# Fitting a nanobody to the helices of a bacterial regulator

How do you grip a surface that is mostly greasy but has charges along its edges? That is the problem posed by this site on a putative transcriptional regulator from Enterobacteriaceae. Its helices display leucines, an isoleucine, a methionine and a tryptophan beside acidic and basic side chains, so a binder must cover hydrocarbon without stranding polar groups. Every structure and effect we discuss is a prediction, and none rests on a binding measurement.

Here is the target: MQREDVLGEALKLLELQGIANTTLEMVAERVDYPLDELRRFWPDKEAILYDALRYLSQQIDVWRRQLMLDETQTAEQKVAGTLSGVIGVR

And here is the starting nanobody: QVQLVETGGGLVQAGGSLRLSCAASGNTSNIVKMGWYRQAPGKQRELVAAITPEGETNYADSVQGRFTISRDNAKNAVYLQMNSLTPEDTAVYFCNAIELKSIITLRTTDYWGQGTQVTVSS

Folding the sequences together gives this model.
Amino acid sequence: MQREDVLGEALKLLELQGIANTTLEMVAERVDYPLDELRRFWPDKEAILYDALRYLSQQIDVWRRQLMLDETQTAEQKVAGTLSGVIGVR
Amino acid sequence: QVQLVETGGGLVQAGGSLRLSCAASGNTSNIVKMGWYRQAPGKQRELVAAITPEGETNYADSVQGRFTISRDNAKNAVYLQMNSLTPEDTAVYFCNAIELKSIITLRTTDYWGQGTQVTVSS
């Protein structure tokens, strides 16, 4: 189980149902990982949210650079969260 | 949600100048980049210039130093000043805007104008 995969799933939960309705247990269930083991890395919801938001900030910075280089994909594309393609190519 | 209308195209002599305008209307609050692309007959559409709401710009090598992209946030408009035009700049020029749909997944949607013809005669 990769750290980034856990943080990504936490972010998806935040988007779906917001901060108030997201729990560490829900993240553990979503990644199919024991809650007690998850708490070794993130003891509470606030800890995982800080790391998830830092991870998102790094992904946004990478994405902004790719956006200016015309290397991003249009939104008609994948729901899997993967950035790819060249904008405006026909 | 977003409509783009280009104006300012036309016929111009080599060495001349044109200024293209693109007006954006609709819900423009999540536009993260606007730009100009061009497509000559039989060629692929290519990036000419792009600008962010913060004013960061990028240019194709073939137009660097001759073309300037700018933005008027009050009018929701972008402009392309084209100087020292050559017949190789002849193309349909398209305004493009990119809307960010999800900050979590970085999913985007493109909007395109209908295009404006620029013809540079020798």

Residues are numbered sequentially along each chain, with no antibody numbering scheme. Substitutions are always in the binder, and we compare each mutant with the baseline, the best design up to that point.

## The CDR3 and CDR1 loops

We begin with L106K in CDR3. The starting design has no reliable placement on the target, so we cannot say what the leucine touches. The mutant underperforms in silico. Its placement is also uncertain, leaving no contacts to explain the result.

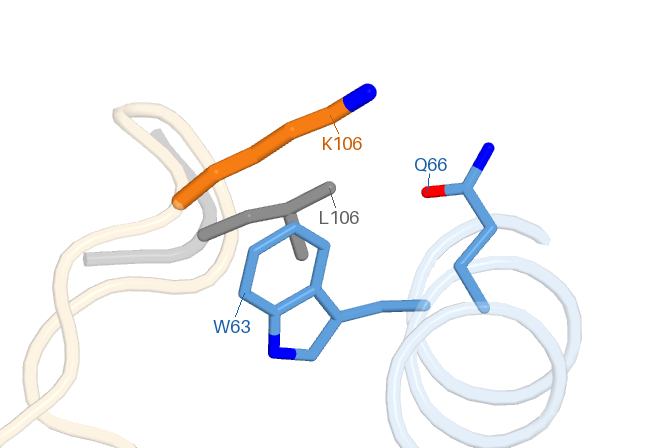
L106K near target W63 and Q66, with the old binder laid onto the new pose; in close-ups the old side chain is gray, the new one orange and target residues blue. Only one of the repeated predictions is pictured each time, with dashes for its possible hydrogen bonds; a bond that most other predictions lack is treated as absent in the text.

T108F puts an aromatic ring in the same loop, replacing a threonine whose partners are equally unknown. It is predicted to be neutral. The binding mode remains unresolved, and we keep the starting design.

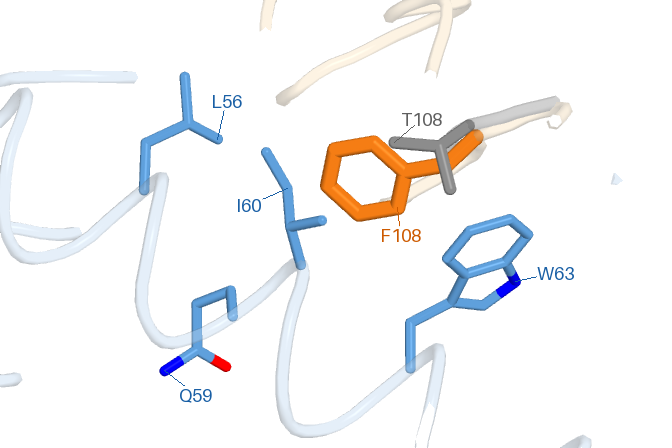
T108F with target L56, Q59, I60 and W63, the old binder laid onto the new pose.

Now take K33R and M34V together, at two CDR1 positions with no contacts we can yet assign. The pair is predicted to improve binding and becomes the baseline. A credible complex emerges, in which binder R33 lies against target L67 and M68 and hydrogen-bonds to the L67 backbone. Binder V34 makes no consistent contact. The arginine may be an anchor, but the valine could be shaping the loop, so the credit stays shared.

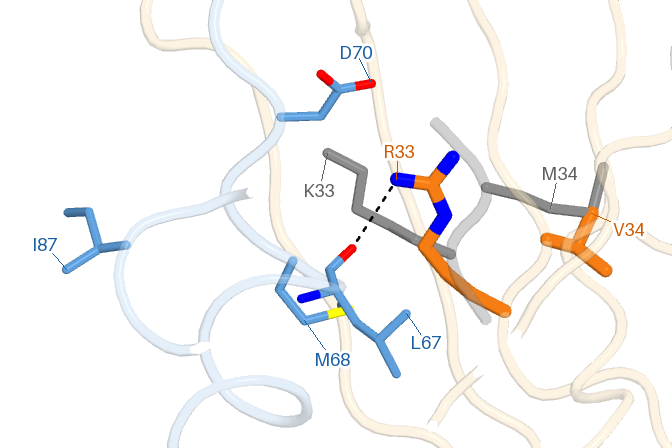
K33R and M34V with target L67, M68, D70 and I87.

## The tip of CDR3 and the hydrophobic face

I104F enlarges a side chain that rests on target L11 and E15. This mutant outperforms the baseline in silico, and we carry it forward. The nanobody repositions, with its new ring against target L14, E15 and L53. Binder S102 also meets target E15, and binder L106 gains target L56. The longer, flat side chain probably reaches nonpolar surface that isoleucine cannot.

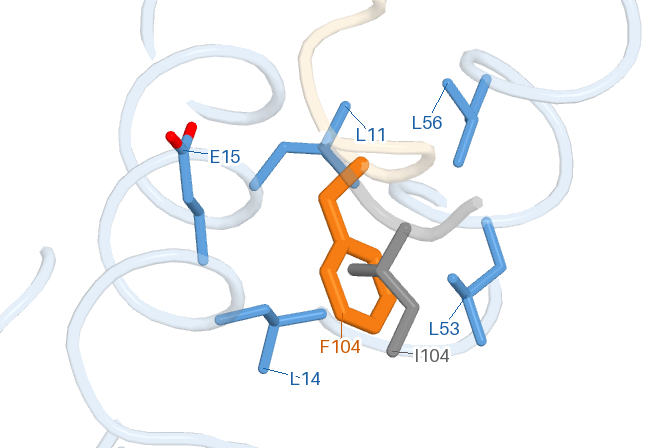
I104F with target L11, L14, E15, L53 and L56.

Two residues along, L106Y replaces a leucine nestled among target L56, Q59, I60 and W63. It is predicted to be strongly deleterious. The complex can no longer be modelled with confidence. Perhaps this spot is closely matched to leucine and has trouble accommodating a rigid ring with a hydroxyl.

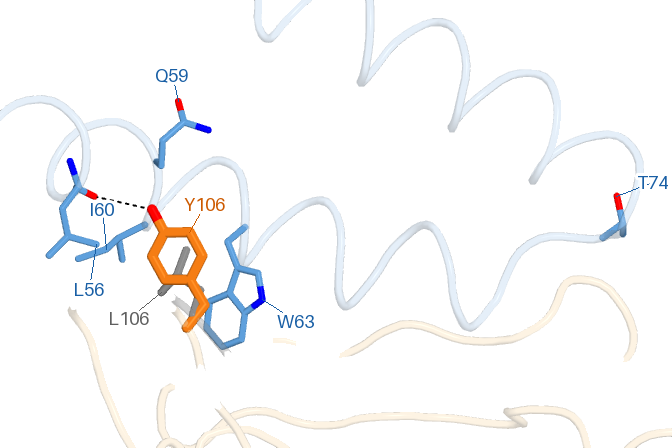
L106Y with target L56, Q59, I60, W63 and T74.

What about I103W, where the isoleucine leans on target I60? The substitution is predicted to impair binding. Tryptophan keeps that contact and adds target W63, but the binder moves and its F104 loses target L53. The added bulk seems to cost a more useful contact next door.

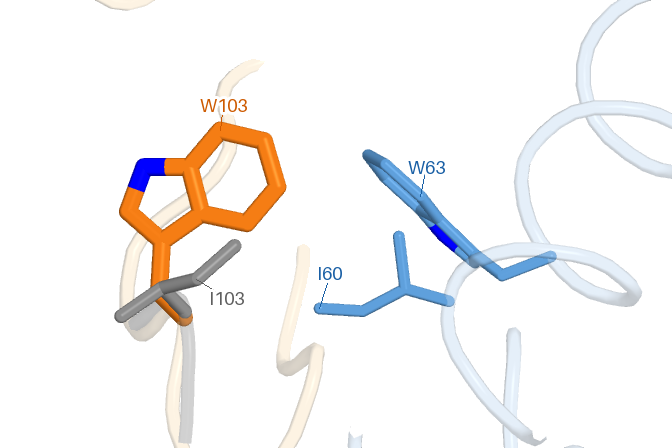
I103W with target I60 and W63.

## CDR2 and the target's M68

N58A trims an asparagine that touches target M68 and hydrogen-bonds to its backbone. The predicted effect is neutral, so the asparagine stays. In a somewhat altered pose, alanine only grazes the methionine. Apparently that hydrogen bond contributes little overall, perhaps because water serves about as well as a partner.

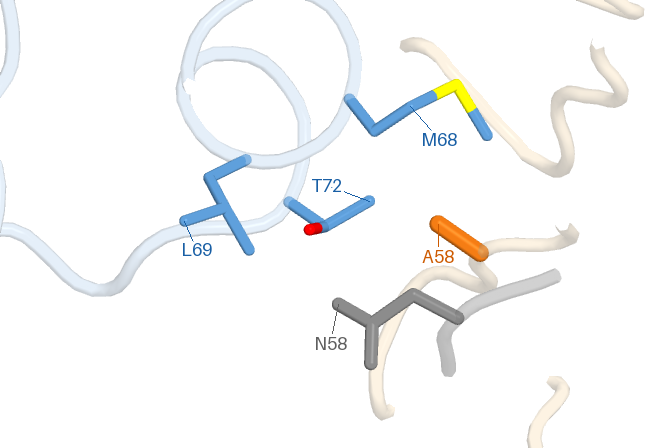
N58A with target M68, L69 and T72.

Next, T52N changes a CDR2 threonine lying against target M68, while D110N changes a CDR3 aspartate that just brushes target G88. Together they are predicted to boost binding, and both join the baseline. Binder N52 still meets the methionine, N110 has no lasting partner, and a shift takes binder I103 off target I60. These contacts do not explain the gain, and we cannot assign it to either substitution.

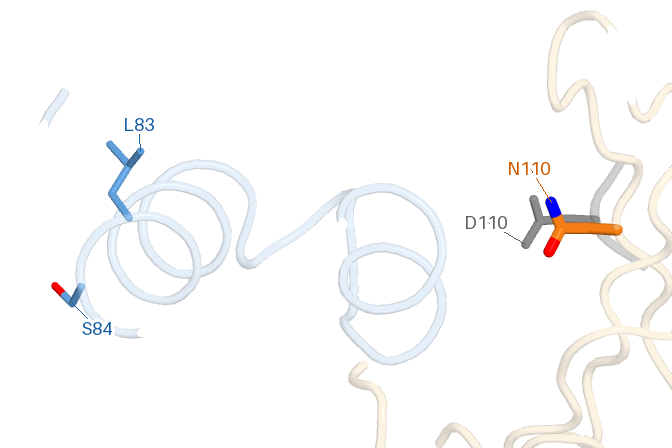
D110N with target L83 and S84.

## Contacts with the target's E15, W63 and L67

L100I and R107F alter two CDR3 residues: the leucine sits on target W63, and the arginine forms a salt bridge with target E15. The mutant underperforms by a wide margin in silico. Binder I100 retains the tryptophan, but F107 finds no regular partner. As the interface rearranges, binder F104 loses target L53 and binder T105 loses its hydrogen bond to target E15.

New contacts do appear, from binder T108 to target W63 and binder W112 to target A75, and binder S102 trades packing for a hydrogen bond to target E15. They evidently do not compensate. Disturbing the network around the glutamate is a plausible cause, though the two substitutions are not separated.

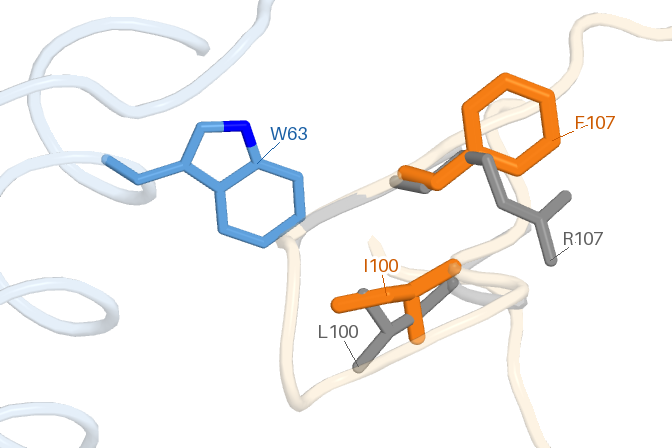
R107F and L100I with target W63, the old binder laid onto the new pose.

Consider R33K with T105S. The arginine contacts target M68 and bonds to the target's L67 backbone, while the threonine touches target K12 and E15 and hydrogen-bonds to the latter. These conservative substitutions are predicted to diminish binding sharply. Lysine keeps the backbone bond, rests on target L67 and forms a salt bridge with target D70, but leaves M68. Serine hardly reaches target E15.

The whole binder adjusts: its I103 and T108 gain target I60 and W63, respectively, while its S102 and L106 lose their packing with target E15 and L56. Weakened contacts at both ends of the site may outweigh the new salt bridge.

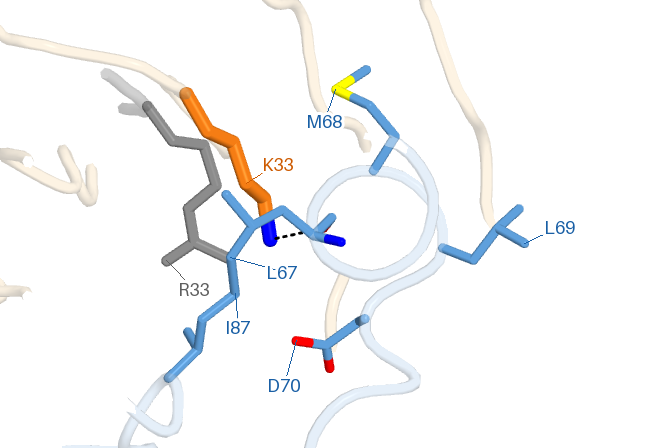
R33K with target L67, M68, L69, D70 and I87.

F104L and T108V come next. The phenylalanine now spans target L11, L14, E15 and L53, whereas the threonine only skims target W63. The prediction is strongly deleterious, and no dependable binding mode remains. Losing the well-connected ring is the likelier cause, although valine may contribute.

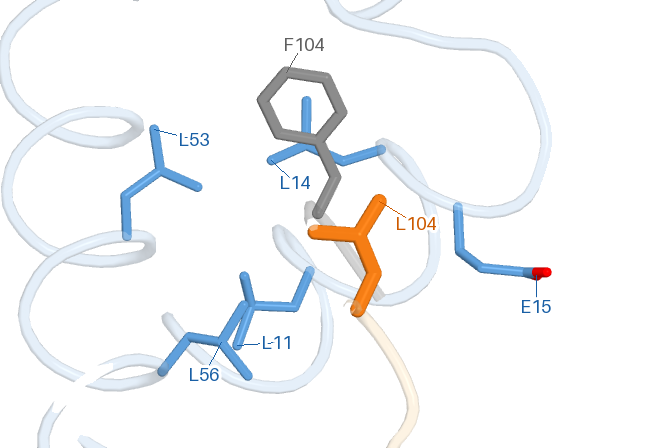
F104L with target L11, L14, E15, L53 and L56.

S102Q and L106F enlarge a serine beside target E15 and a leucine against target L56 and W63. This combination is predicted to impair binding severely. Yet glutamine keeps the glutamate contact, and phenylalanine adds target Q59 and I60. In the shifted complex, target D70 even gains a salt bridge from binder R33 and a hydrogen bond from binder Y37. The contacts alone do not account for the loss; either larger side chain might strain the loop.

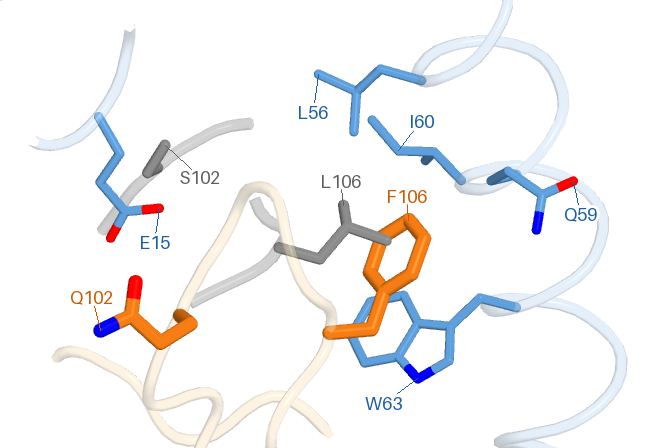
L106F and S102Q with target E15, L56, Q59, I60 and W63.

R33Y changes only the arginine that meets target M68 and the L67 backbone. The mutant falls far behind, underperforming heavily in silico, and its position on the target becomes uncertain. Arginine and lysine can both donate that backbone hydrogen bond from a long, flexible chain, a geometry tyrosine probably cannot reproduce.

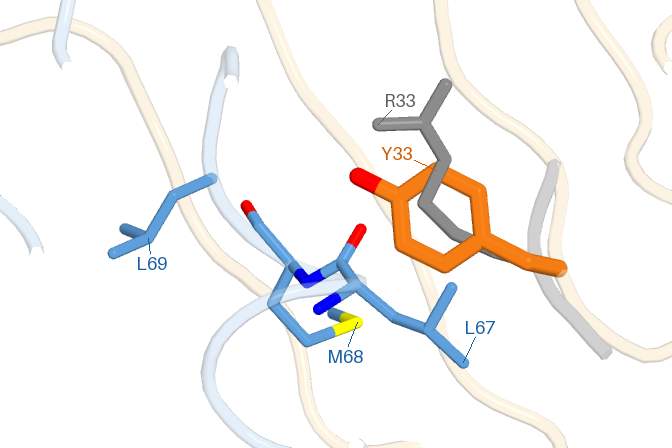
R33Y with target L67, M68 and L69, the variant laid onto the earlier design's pose.

With L106V, we shorten the side chain touching target L56 and W63. A large drop in binding is predicted. Again there is no trustworthy complex. Valine may be too short to bridge those residues, and given the aromatic mutants, shape seems to matter here as well as hydrophobicity.

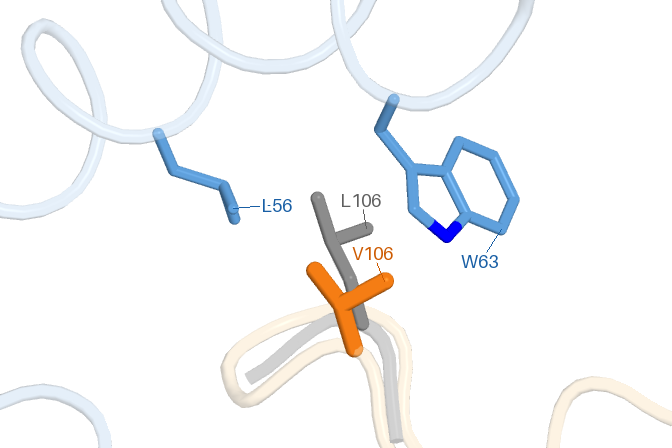
L106V with target L56 and W63, the variant laid onto the earlier design's pose.

## The CDR3 turn and its neighbours

T57I changes a CDR2 residue in glancing contact with target M68, and F104I replaces the ring covering target L11, L14, E15 and L53. The pair is predicted to be deleterious. Binder I57 remains marginal, and binder S102 switches from packing against target E15 to hydrogen-bonding with it. Binder I104 keeps three partners but misses target L53. Position 104 is not isolated here, but the result fits our earlier inference about the ring's reach.

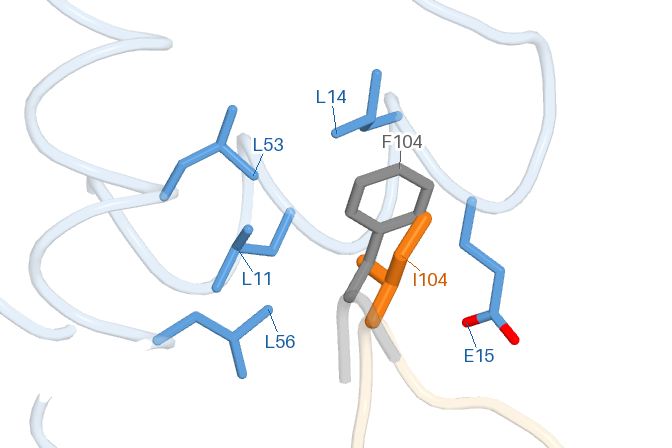
F104I with target L11, L14, E15, L53 and L56.

S102G removes the side chain that sits against target E15. It is predicted to be beneficial, giving us a new baseline. The binder resettles, and the backbones of its G102, I103, F104 and T105 all hydrogen-bond to that glutamate, while the salt bridge from binder R107 disappears. Glycine's small size and conformational freedom probably let the turn cup the carboxylate with backbone amides, which serine or glutamine would hinder.

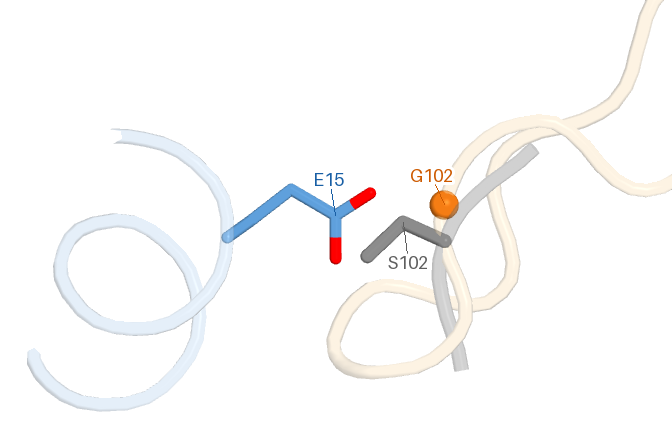
S102G with target E15.

K101L and T109E change a lysine that scarcely touches target E15 and a threonine with no persistent partner. Predicted binding is essentially unchanged, and neither is adopted. Both positions remain peripheral, which probably explains their tolerance, although a shift brings binder framework residue L47 against target L69.

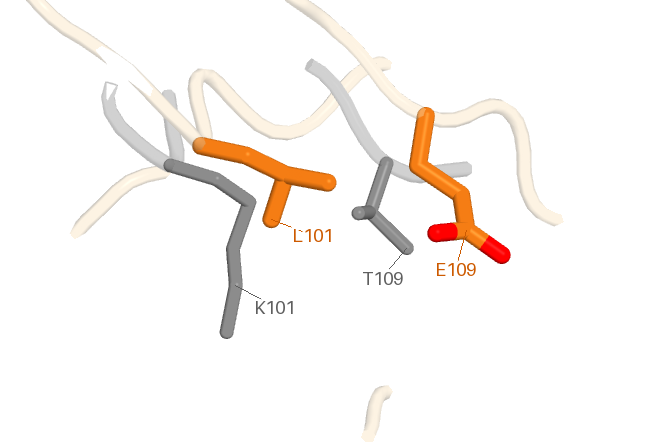
K101L and T109E, with no target residue close enough to be drawn.

## The whole interface

The best design carries K33R, M34V, T52N, S102G, I104F and D110N. It greatly outperforms the starting nanobody in silico and has a confidently predicted interface.

Its sequence is: QVQLVETGGGLVQAGGSLRLSCAASGNTSNIVRVGWYRQAPGKQRELVAAINPEGETNYADSVQGRFTISRDNAKNAVYLQMNSLTPEDTAVYFCNAIELKGIFTLRTTNYWGQGTQVTVSS

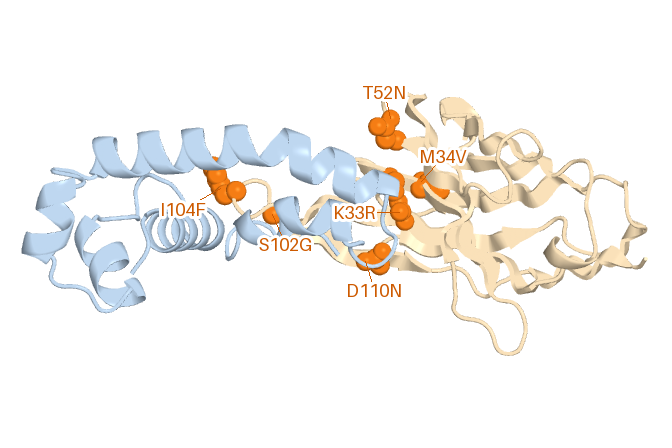
The final complex, with the target pale blue, the binder pale orange and side chains that differ from the start as orange spheres.

So what does this target want? The predictions favor a CDR3 turn that offers backbone hydrogen bonds to target E15, with glycine at binder position 102. They favor phenylalanine at binder 104 to cover target L11, L14 and L53, and leucine at binder 106 against target L56 and W63. Threonine is worth keeping at binder 105, beside target K12 and E15, although it is changed only as part of a pair.

Across the site, they favor arginine at binder 33, reaching the target's L67 backbone and M68. Binder V32, I98 and L100 provide nonpolar cover for target W63 and L67. Binder A50, N52 and N58 surround target M68, though the hydrogen bond from N58 appears dispensable.

The predictions argue against tyrosine at binder 33, tryptophan at 103, smaller aliphatic side chains at 104, and charged, aromatic or shorter replacements at 106. Avoid, too, trading the fit of this CDR3 turn for extra contacts elsewhere: both mutants that gain a salt bridge to target D70 are predicted to bind far more weakly.